The surface covered by this nanobody is a patch of β-strands and adjoining loops, where exposed hydrophobic side chains lie among acidic ones. It belongs to a DUF5018 domain-containing protein from Echinicola. All structures and binding effects here are computed predictions, with no experimental measurement behind them.

Target sequence: MLLSACLQSGLEELPAFEEADITNFRFEYRWINEEGNYPQLNVQGLETLTEVDATSGTVTCVVKVPNASQDFPESIRSQVALSELVGFADISNASTIQPTDGAPVLGQLADFSQGPYEYEITAANGNKKVWILEIAGFEK

Starting nanobody: EVQLVESGGGLVQAGGSLRLSCAASGSISGIKAMGWYRQAPGKQRVVVASIWVDGRIYYSNSVKGRFTISRDNAKNTVYLQMNSLKPEDTAVYYCWLRLPGRGNYWGQGTQVTVSS

The two are predicted to dock like this:
């Protein structure tokens, strides 16, 4: 009997999330330590003041490089530049993000010094929204 | 073969005003956005204001309420009206435009110096 298949096919799908928003944006500086037999990756998160304007679809970041420390020495800190960062975005539940129009790929080393940049967010329901990333400050 | 020509920079006393202009020419069909960045000595180049083809306008917090960006689409020209200038506004101001699939293009920069 195929009633269970008909019942499943007759179930109304729940509405998919409509939001296609960026809710946060942050940066890391990464460098290779070559003192061992193999290069070792080191990571320093940067302090980011992020302003999100969903009406304009703009994310604005002021990036601050933390003070030097034992794990982040001044010789490395002095090299930090927007041209060599890894960027990350927090986005709406069940949405996806992709760089568009030549924007830096997130999650890997990229050049953020030539902004502004565009990222397209696709909501779970298929809605699309283009967001603009702007860097308004870089403090070392 | 994209050319951006800035004008309108100079020396001004605090509280004064300047109007920057930037004309785009060359292979510029389909301009997606135009705007202004600035670079103070020893600092990175950062956004001041931008105007996008879909009508979006952005201002950095440091200039909101004092600066106004506008665009003349027929002339492919962007303007920055800078009022209530402060010494902190001293920088080289770069005109900027974005073309679809080609990224960002920059002018040569114009110096703005605000004396106290």
């Amino acid at each position: 009997m195929l009633l269970s298949a008909c019942l499943q096919s007759g179930l109304e799908e729940l509405p998919a999330f409509e939001e296609a928003d960026i809710t946060n944006f942050r940066f890391e500086y990464r460098w290779i330590n070559e003192e061992g037999n193999y290069p070792q990756l080191n990571v320093q998160g940067l302090e980011t003041l992020t302003e999100v304007d969903a009406t304009s679809g703009t994310v604005t970041c002021v990036v601050k490089v933390p003070n030097a420390s034992q794990d982040f020495p001044e010789s490395i800190r002095s090299q930090v530049a927007l041209s060599e960062l890894v960027g990350f975005a927090d986005i709406s539940n069940a949405s996806t993000i992709q760089p568009t129009d030549g924007a830096p790929v997130l999650g890997q080393l990229a050049d953020f010094s030539q902004g502004p940049y565009e990222y397209e967010i696709t909501a779970a329901n298929g809605n699309k929204k283009v967001w603009i990333l702007e860097i308004a400050g870089f403090e070392k | 073969e994209v050319q951006l020509v800035e004008s309108g920079g100079g020396l001004v006393q605090a509280g004064g005003s300047l109007r920057l202009s930037c004309a785009a020419s060359g292979s510029i069909s389909g301009i997606k956005a135009m705007g202004w960045y600035r670079q103070a000595p020893g600092k990175q180049r950062v956004v001041v204001a931008s105007i996008w083809v879909d009508g979006r306008i952005y201002y950095s917090n440091s200039v909101k309420g004092r600066f106004t960006i506008s665009r003349d689409n027929a002339k492919n020209t962007v303007y920055l009206q800078m009022n209530s200038l402060k010494p902190e506004d001293t920088a080289v101001y770069y005109c900027w435009l974005r073309l679809p699939g080609r990224g960002n293009y920059w002018g040569q920069g114009t110096q703005v110096t605000v004396s106290s």

Numbering runs sequentially along each chain, not by an antibody scheme. At the start, binder K32 and R98 form salt bridges with target D101 and E118, while binder Y37, W52 and W96 gather around target P116. The nanobody's framework also lies along the target stretch from E134 to F138. Each mutant is made from, and compared with, the working design, meaning the best one so far.

## Mutant 1: position 99

L to T at position 99, in CDR3, gives a better predicted binder and is carried forward. The leucine has no steady target contact, and the threonine only grazes target D101. Elsewhere, binder R102 settles against target D101 and G102, while binder Y37 loses its contacts with target G115 and P116. The benefit may be indirect, through the way CDR3 sits.

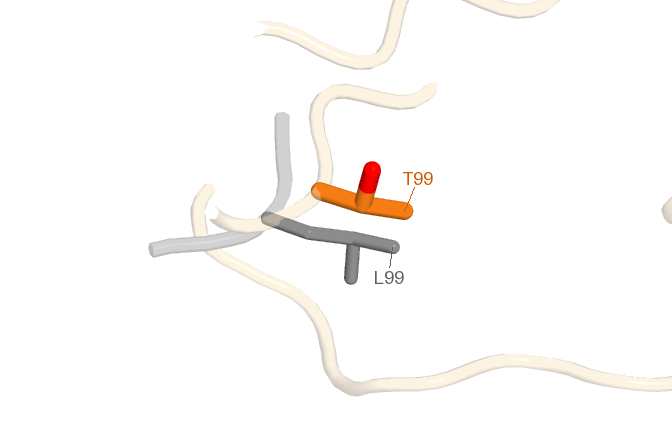
L to T at position 99, with the old side chain gray and the new one orange; target residues, blue in close-ups, are too distant to appear here. These views use one predicted model apiece and draw its polar contacts as dashes; only those that persist from model to model count as bonds in the text.

## Mutant 2: position 56

R to Y at position 56, in CDR2, is expected to reduce affinity sharply. The arginine hydrogen-bonds to the backbone of target S56 and V130 and rests on I132. With tyrosine, the nanobody cannot be placed reliably, perhaps because a rigid ring cannot reproduce arginine's spread of hydrogen-bond donors.

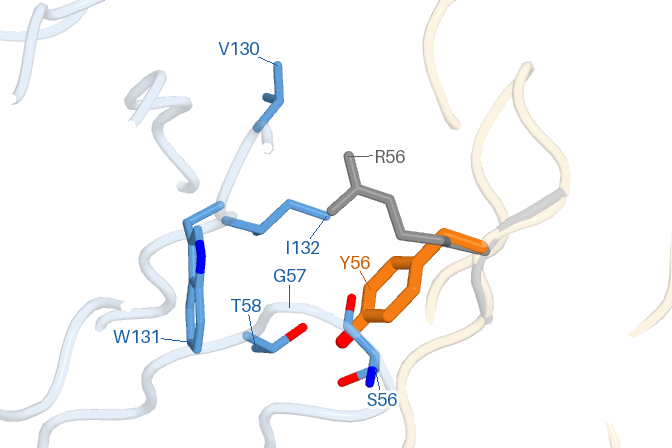
R to Y at position 56, overlaid on the earlier pose, with target S56, V130 and I132.

## Mutant 3: position 101

G to S at position 101, in CDR3, is a large predicted loss. The glycine's backbone hydrogen-bonds to target D101, and the serine mutant has no dependable binding mode. That bond may require a backbone shape that glycine adopts most easily.

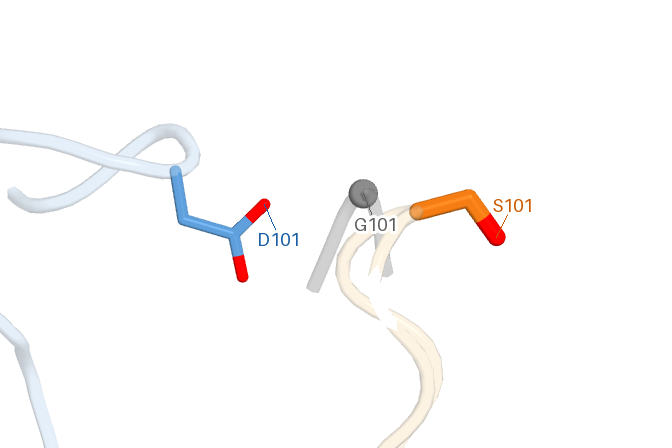
G to S at position 101, overlaid on the earlier pose, with target D101.

## Mutant 4: position 104

N to Y at position 104, in CDR3, is predicted to destabilize the complex greatly. In the working design the asparagine only brushes target Q114, yet tyrosine leaves the pose uncertain. So light a contact does not explain the result.

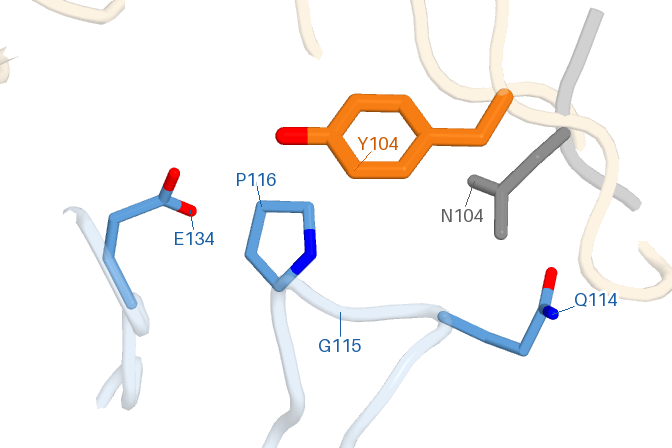
N to Y at position 104, with target Q114, G115, P116 and E134.

## Mutant 5: position 104

N to T at position 104 makes a much poorer predicted binder. Threonine is polar and close in size to the asparagine beside target Q114, but no convincing complex emerges. Bulk alone therefore seems not to be the problem.

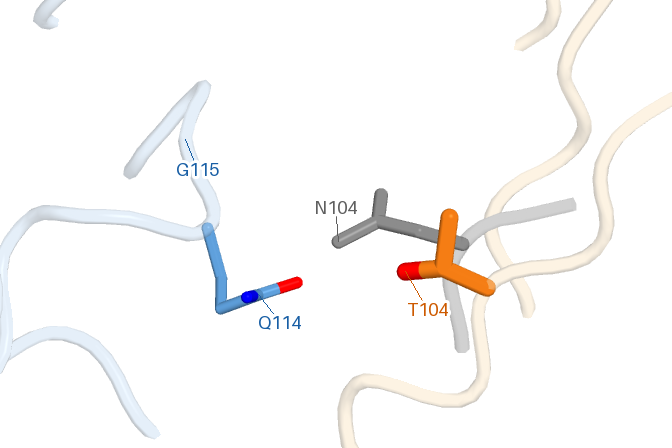
N to T at position 104, with target Q114 and G115.

## Mutant 6: position 58

Y to K at position 58, in CDR2, leaves predicted affinity about the same and is not kept. The tyrosine lies against target T58 and E134 and hydrogen-bonds to T60, whereas lysine retains only the T58 contact. This suggests that the tyrosine's other interactions add little on balance.

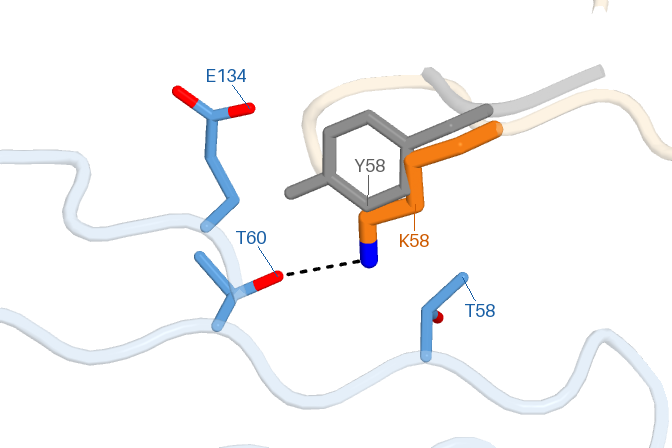
Y to K at position 58, with target T58, T60 and E134.

## Mutant 7: position 52

W to M at position 52, in CDR2, brings a steep predicted loss. The tryptophan spans target P116, E118 and I132, while the methionine mutant finds no reliable placement. A narrow, flexible chain probably cannot cover the same surface as the broad ring.

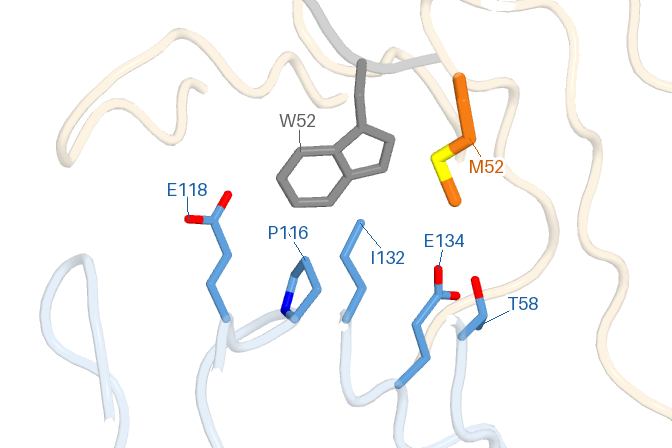
W to M at position 52, with target P116, E118 and I132.

## Mutant 8: position 100

P to Y at position 100, in CDR3, is expected to reduce affinity greatly. The proline makes only glancing contact with target D101, but the pose becomes doubtful with tyrosine. Proline's restricted backbone may help shape the loop.

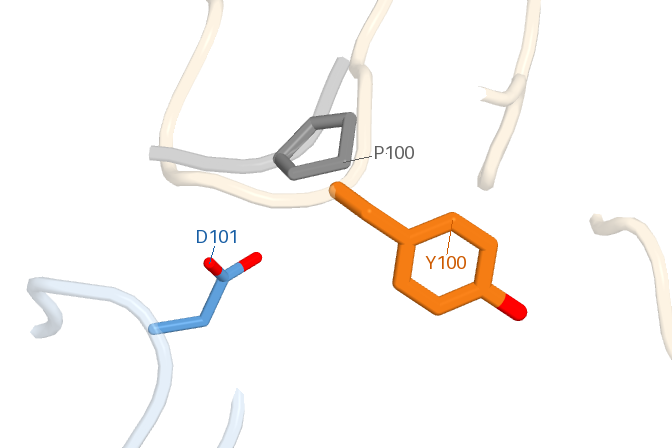
P to Y at position 100, with target D101.

## Mutant 9: position 104

With N to S at position 104, the nanobody is a far poorer predicted binder. A smaller polar residue in place of the asparagine near target Q114 also gives no trustworthy pose, hinting that asparagine's particular geometry matters.

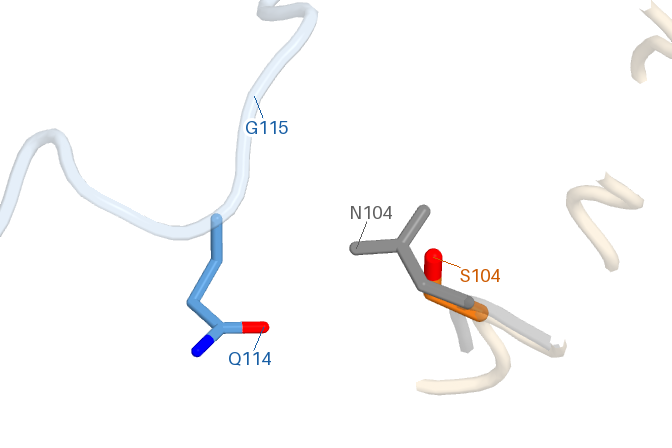
N to S at position 104, overlaid on the earlier pose, with target Q114 and G115.

## Mutant 10: position 98

R to I at position 98, in CDR3, is predicted to destabilize the complex severely. In the working design the arginine leans on target P116 and hydrogen-bonds to its backbone. The mutant's placement is unresolved, plausibly because isoleucine offers no side-chain donor, little reach and no charge to complement this acidic area.

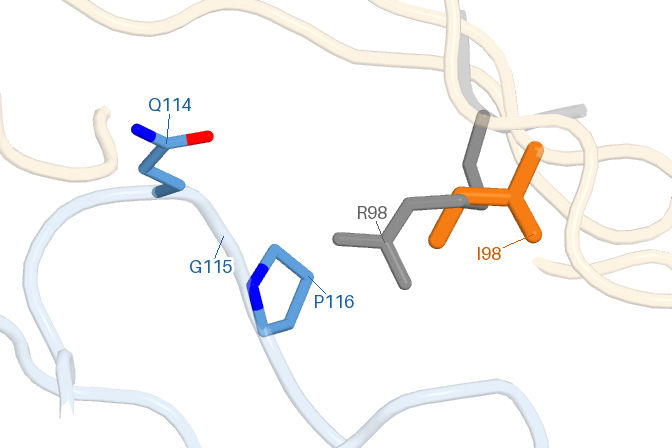
R to I at position 98, with target Q114, G115 and P116.

## Mutant 11: position 101

G to E at position 101 produces a large predicted loss. Glycine's backbone bond to target D101 gives way to an uncertain pose. Glutamate may repel that aspartate, but neutral serine also fares badly, so losing glycine is the likelier shared cause.

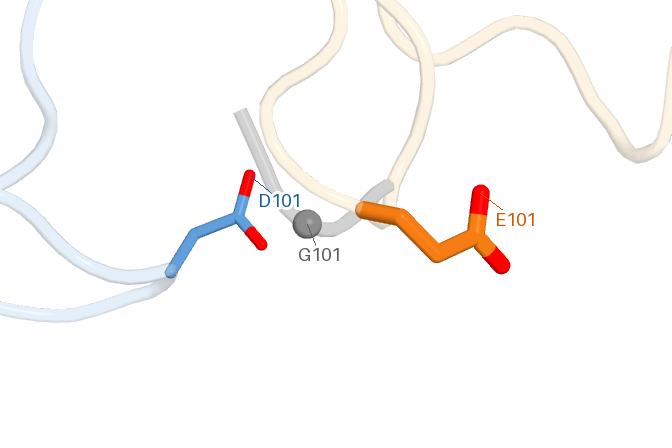
G to E at position 101, overlaid on the earlier pose, with target D101.

## Mutant 12: position 56

R to G at position 56 yields a much poorer predicted binder. It removes the side chain that reaches target S56, V130 and I132, and no clear binding mode remains. Together with the tyrosine result, this points to a need for arginine's length and hydrogen bonding.

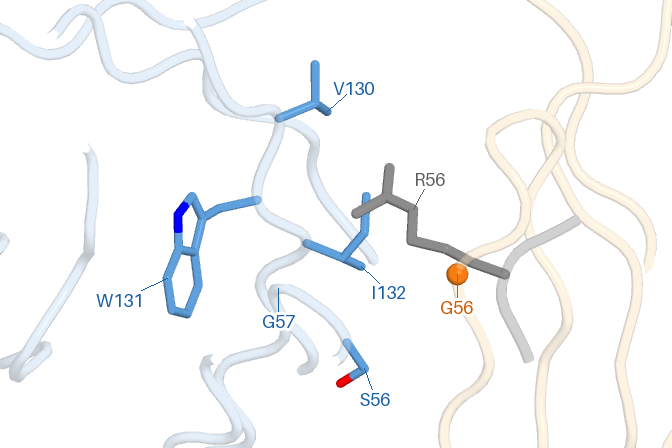
R to G at position 56, with target S56, V130 and I132.

## Mutant 13: position 104

N to R at position 104 is expected to reduce affinity heavily. Despite the target's acidity, arginine gives no credible pose. Aromatic, small polar and basic replacements all fare badly, so the asparagine may support the shape of CDR3 in a way its faint contact with target Q114 does not reveal.

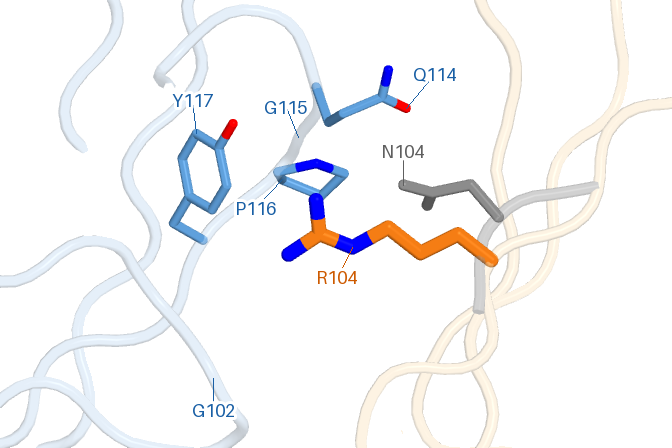
N to R at position 104, with target G102, Q114, G115, P116 and Y117.

## Mutant 14: position 96

W to D at position 96, in CDR3, is predicted to destabilize the complex strongly. The tryptophan sits against target P116, and with aspartate the nanobody has no settled placement. Aromatic faces pair well with proline rings, whereas a small acid probably leaves a gap and is costly to bury.

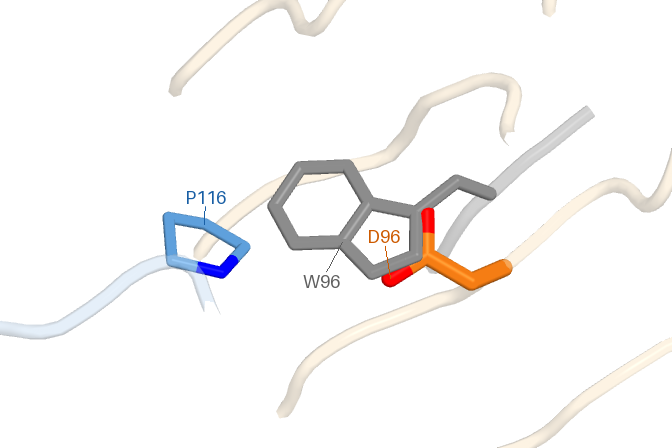
W to D at position 96, with target P116.

## Mutant 15: position 32

K to R at position 32, in CDR1, is a major predicted loss. The lysine rests on target D101 and forms salt bridges with it and E118. Arginine keeps the charge but gives no reliable pose, suggesting that its wider tip fits poorly between these acids.

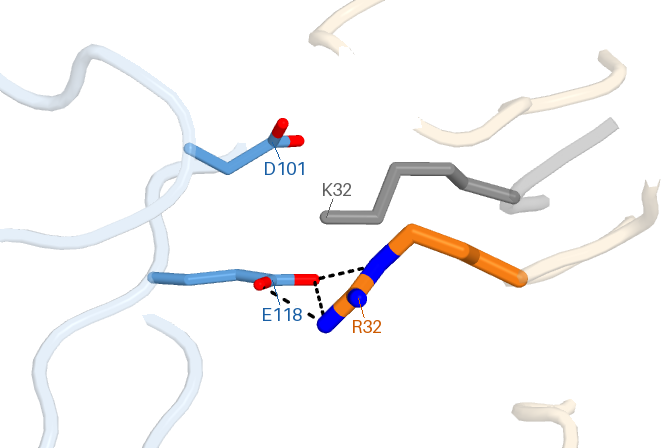
K to R at position 32, with target D101 and E118.

## Mutant 16: position 58

Y to I at position 58 is expected to enhance affinity greatly, and it joins T99 in the working design. Isoleucine gives up tyrosine's hydrogen bond to target T60, keeps the contacts with T58 and E134, and adds one with I132. Lysine also drops that bond, but neither touches I132 nor brings a gain, so compact hydrophobic packing is the likely advantage.

The framework contacts change too. Binder V46 meets target G137, binder V47 gains a backbone-to-backbone hydrogen bond with target I135, and binder S50 bonds to target E134. Binder K32 loses its packing against target D101, and binder N61 its bond to target E51. The shorter side chain may let the framework sit closer to the strand.

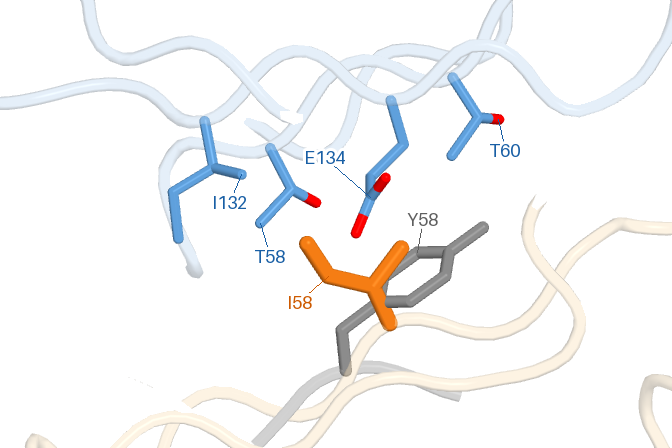
Y to I at position 58, with target T58, T60, I132 and E134.

## Mutant 17: position 33

A to G at position 33, in CDR1, is a predicted gain and is kept. Neither residue has a steady target contact, so the effect appears indirect. Binder Y37 returns to target P116, binder N61 regains its bond to target E51, and binder N104 bonds to the backbone of target Q114, while binder R98 stops packing against P116. Removing the methyl group may give neighboring residues room to adjust.

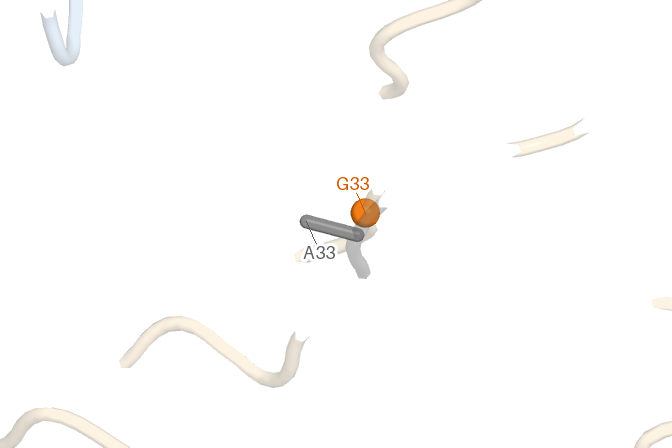
A to G at position 33, with no target residue near enough to be drawn.

## Mutant 18: position 98

R to K at position 98 makes little difference to predicted binding, so arginine stays. In the working design it now forms salt bridges with target D101 and E118 and bonds to the P116 backbone. Lysine concentrates on target D101, through a salt bridge, packing and a hydrogen bond to its backbone. Set beside the isoleucine result, this suggests that a long, positive side chain is what matters.

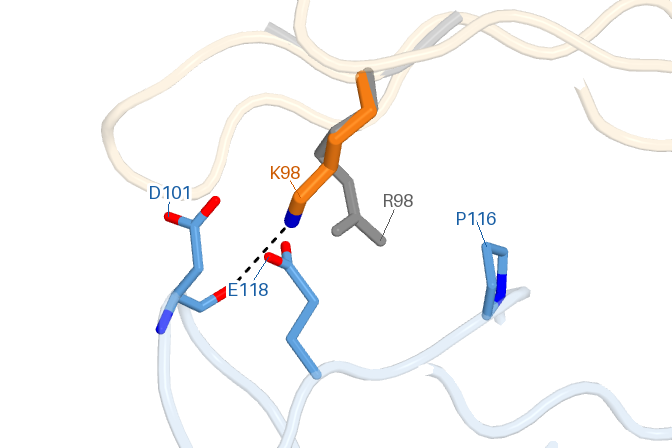
R to K at position 98, with target D101, P116 and E118.

## The resulting design

The best design overall combines A to G at position 33, Y to I at position 58 and L to T at position 99. It is a far better predicted binder than the start, and its interface is modelled with confidence.

Final sequence: EVQLVESGGGLVQAGGSLRLSCAASGSISGIKGMGWYRQAPGKQRVVVASIWVDGRIIYSNSVKGRFTISRDNAKNTVYLQMNSLKPEDTAVYYCWLRTPGRGNYWGQGTQVTVSS

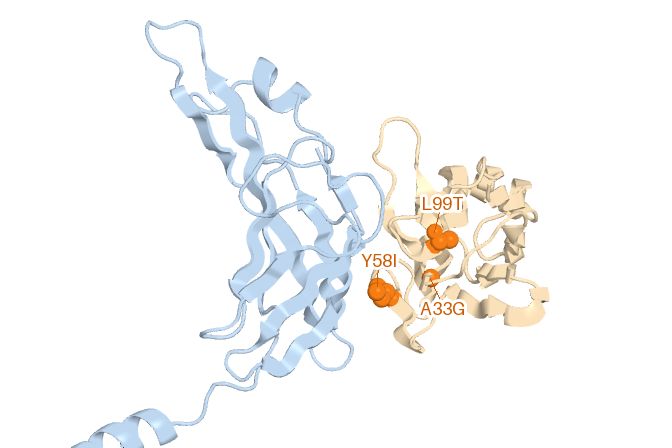
The whole final complex, with the target pale blue, the binder pale orange and the side chains that differ from the start as orange spheres.

## What this target wants

The predictions favor positive charge facing target D101 and E118, supplied by lysine at binder position 32 and arginine or lysine at 98. Around target P116 and I132 they favor hydrophobic cover, with tryptophans at binder positions 52 and 96 and a compact isoleucine at 58. Arginine is preferred at binder position 56, where it reaches the target backbone. Framework residues Y37, Q44, V46, V47 and S50 line the target from E134 to F138, although no mutant tests them.

Binder residues with little side-chain contact also count, probably by shaping the loops, and the predictions favor G33, T99, P100, G101 and N104. They argue against replacing those last three, shrinking the tryptophans at 52 and 96, removing the charge at 56 or 98, or assuming that arginine can stand in for lysine at 32.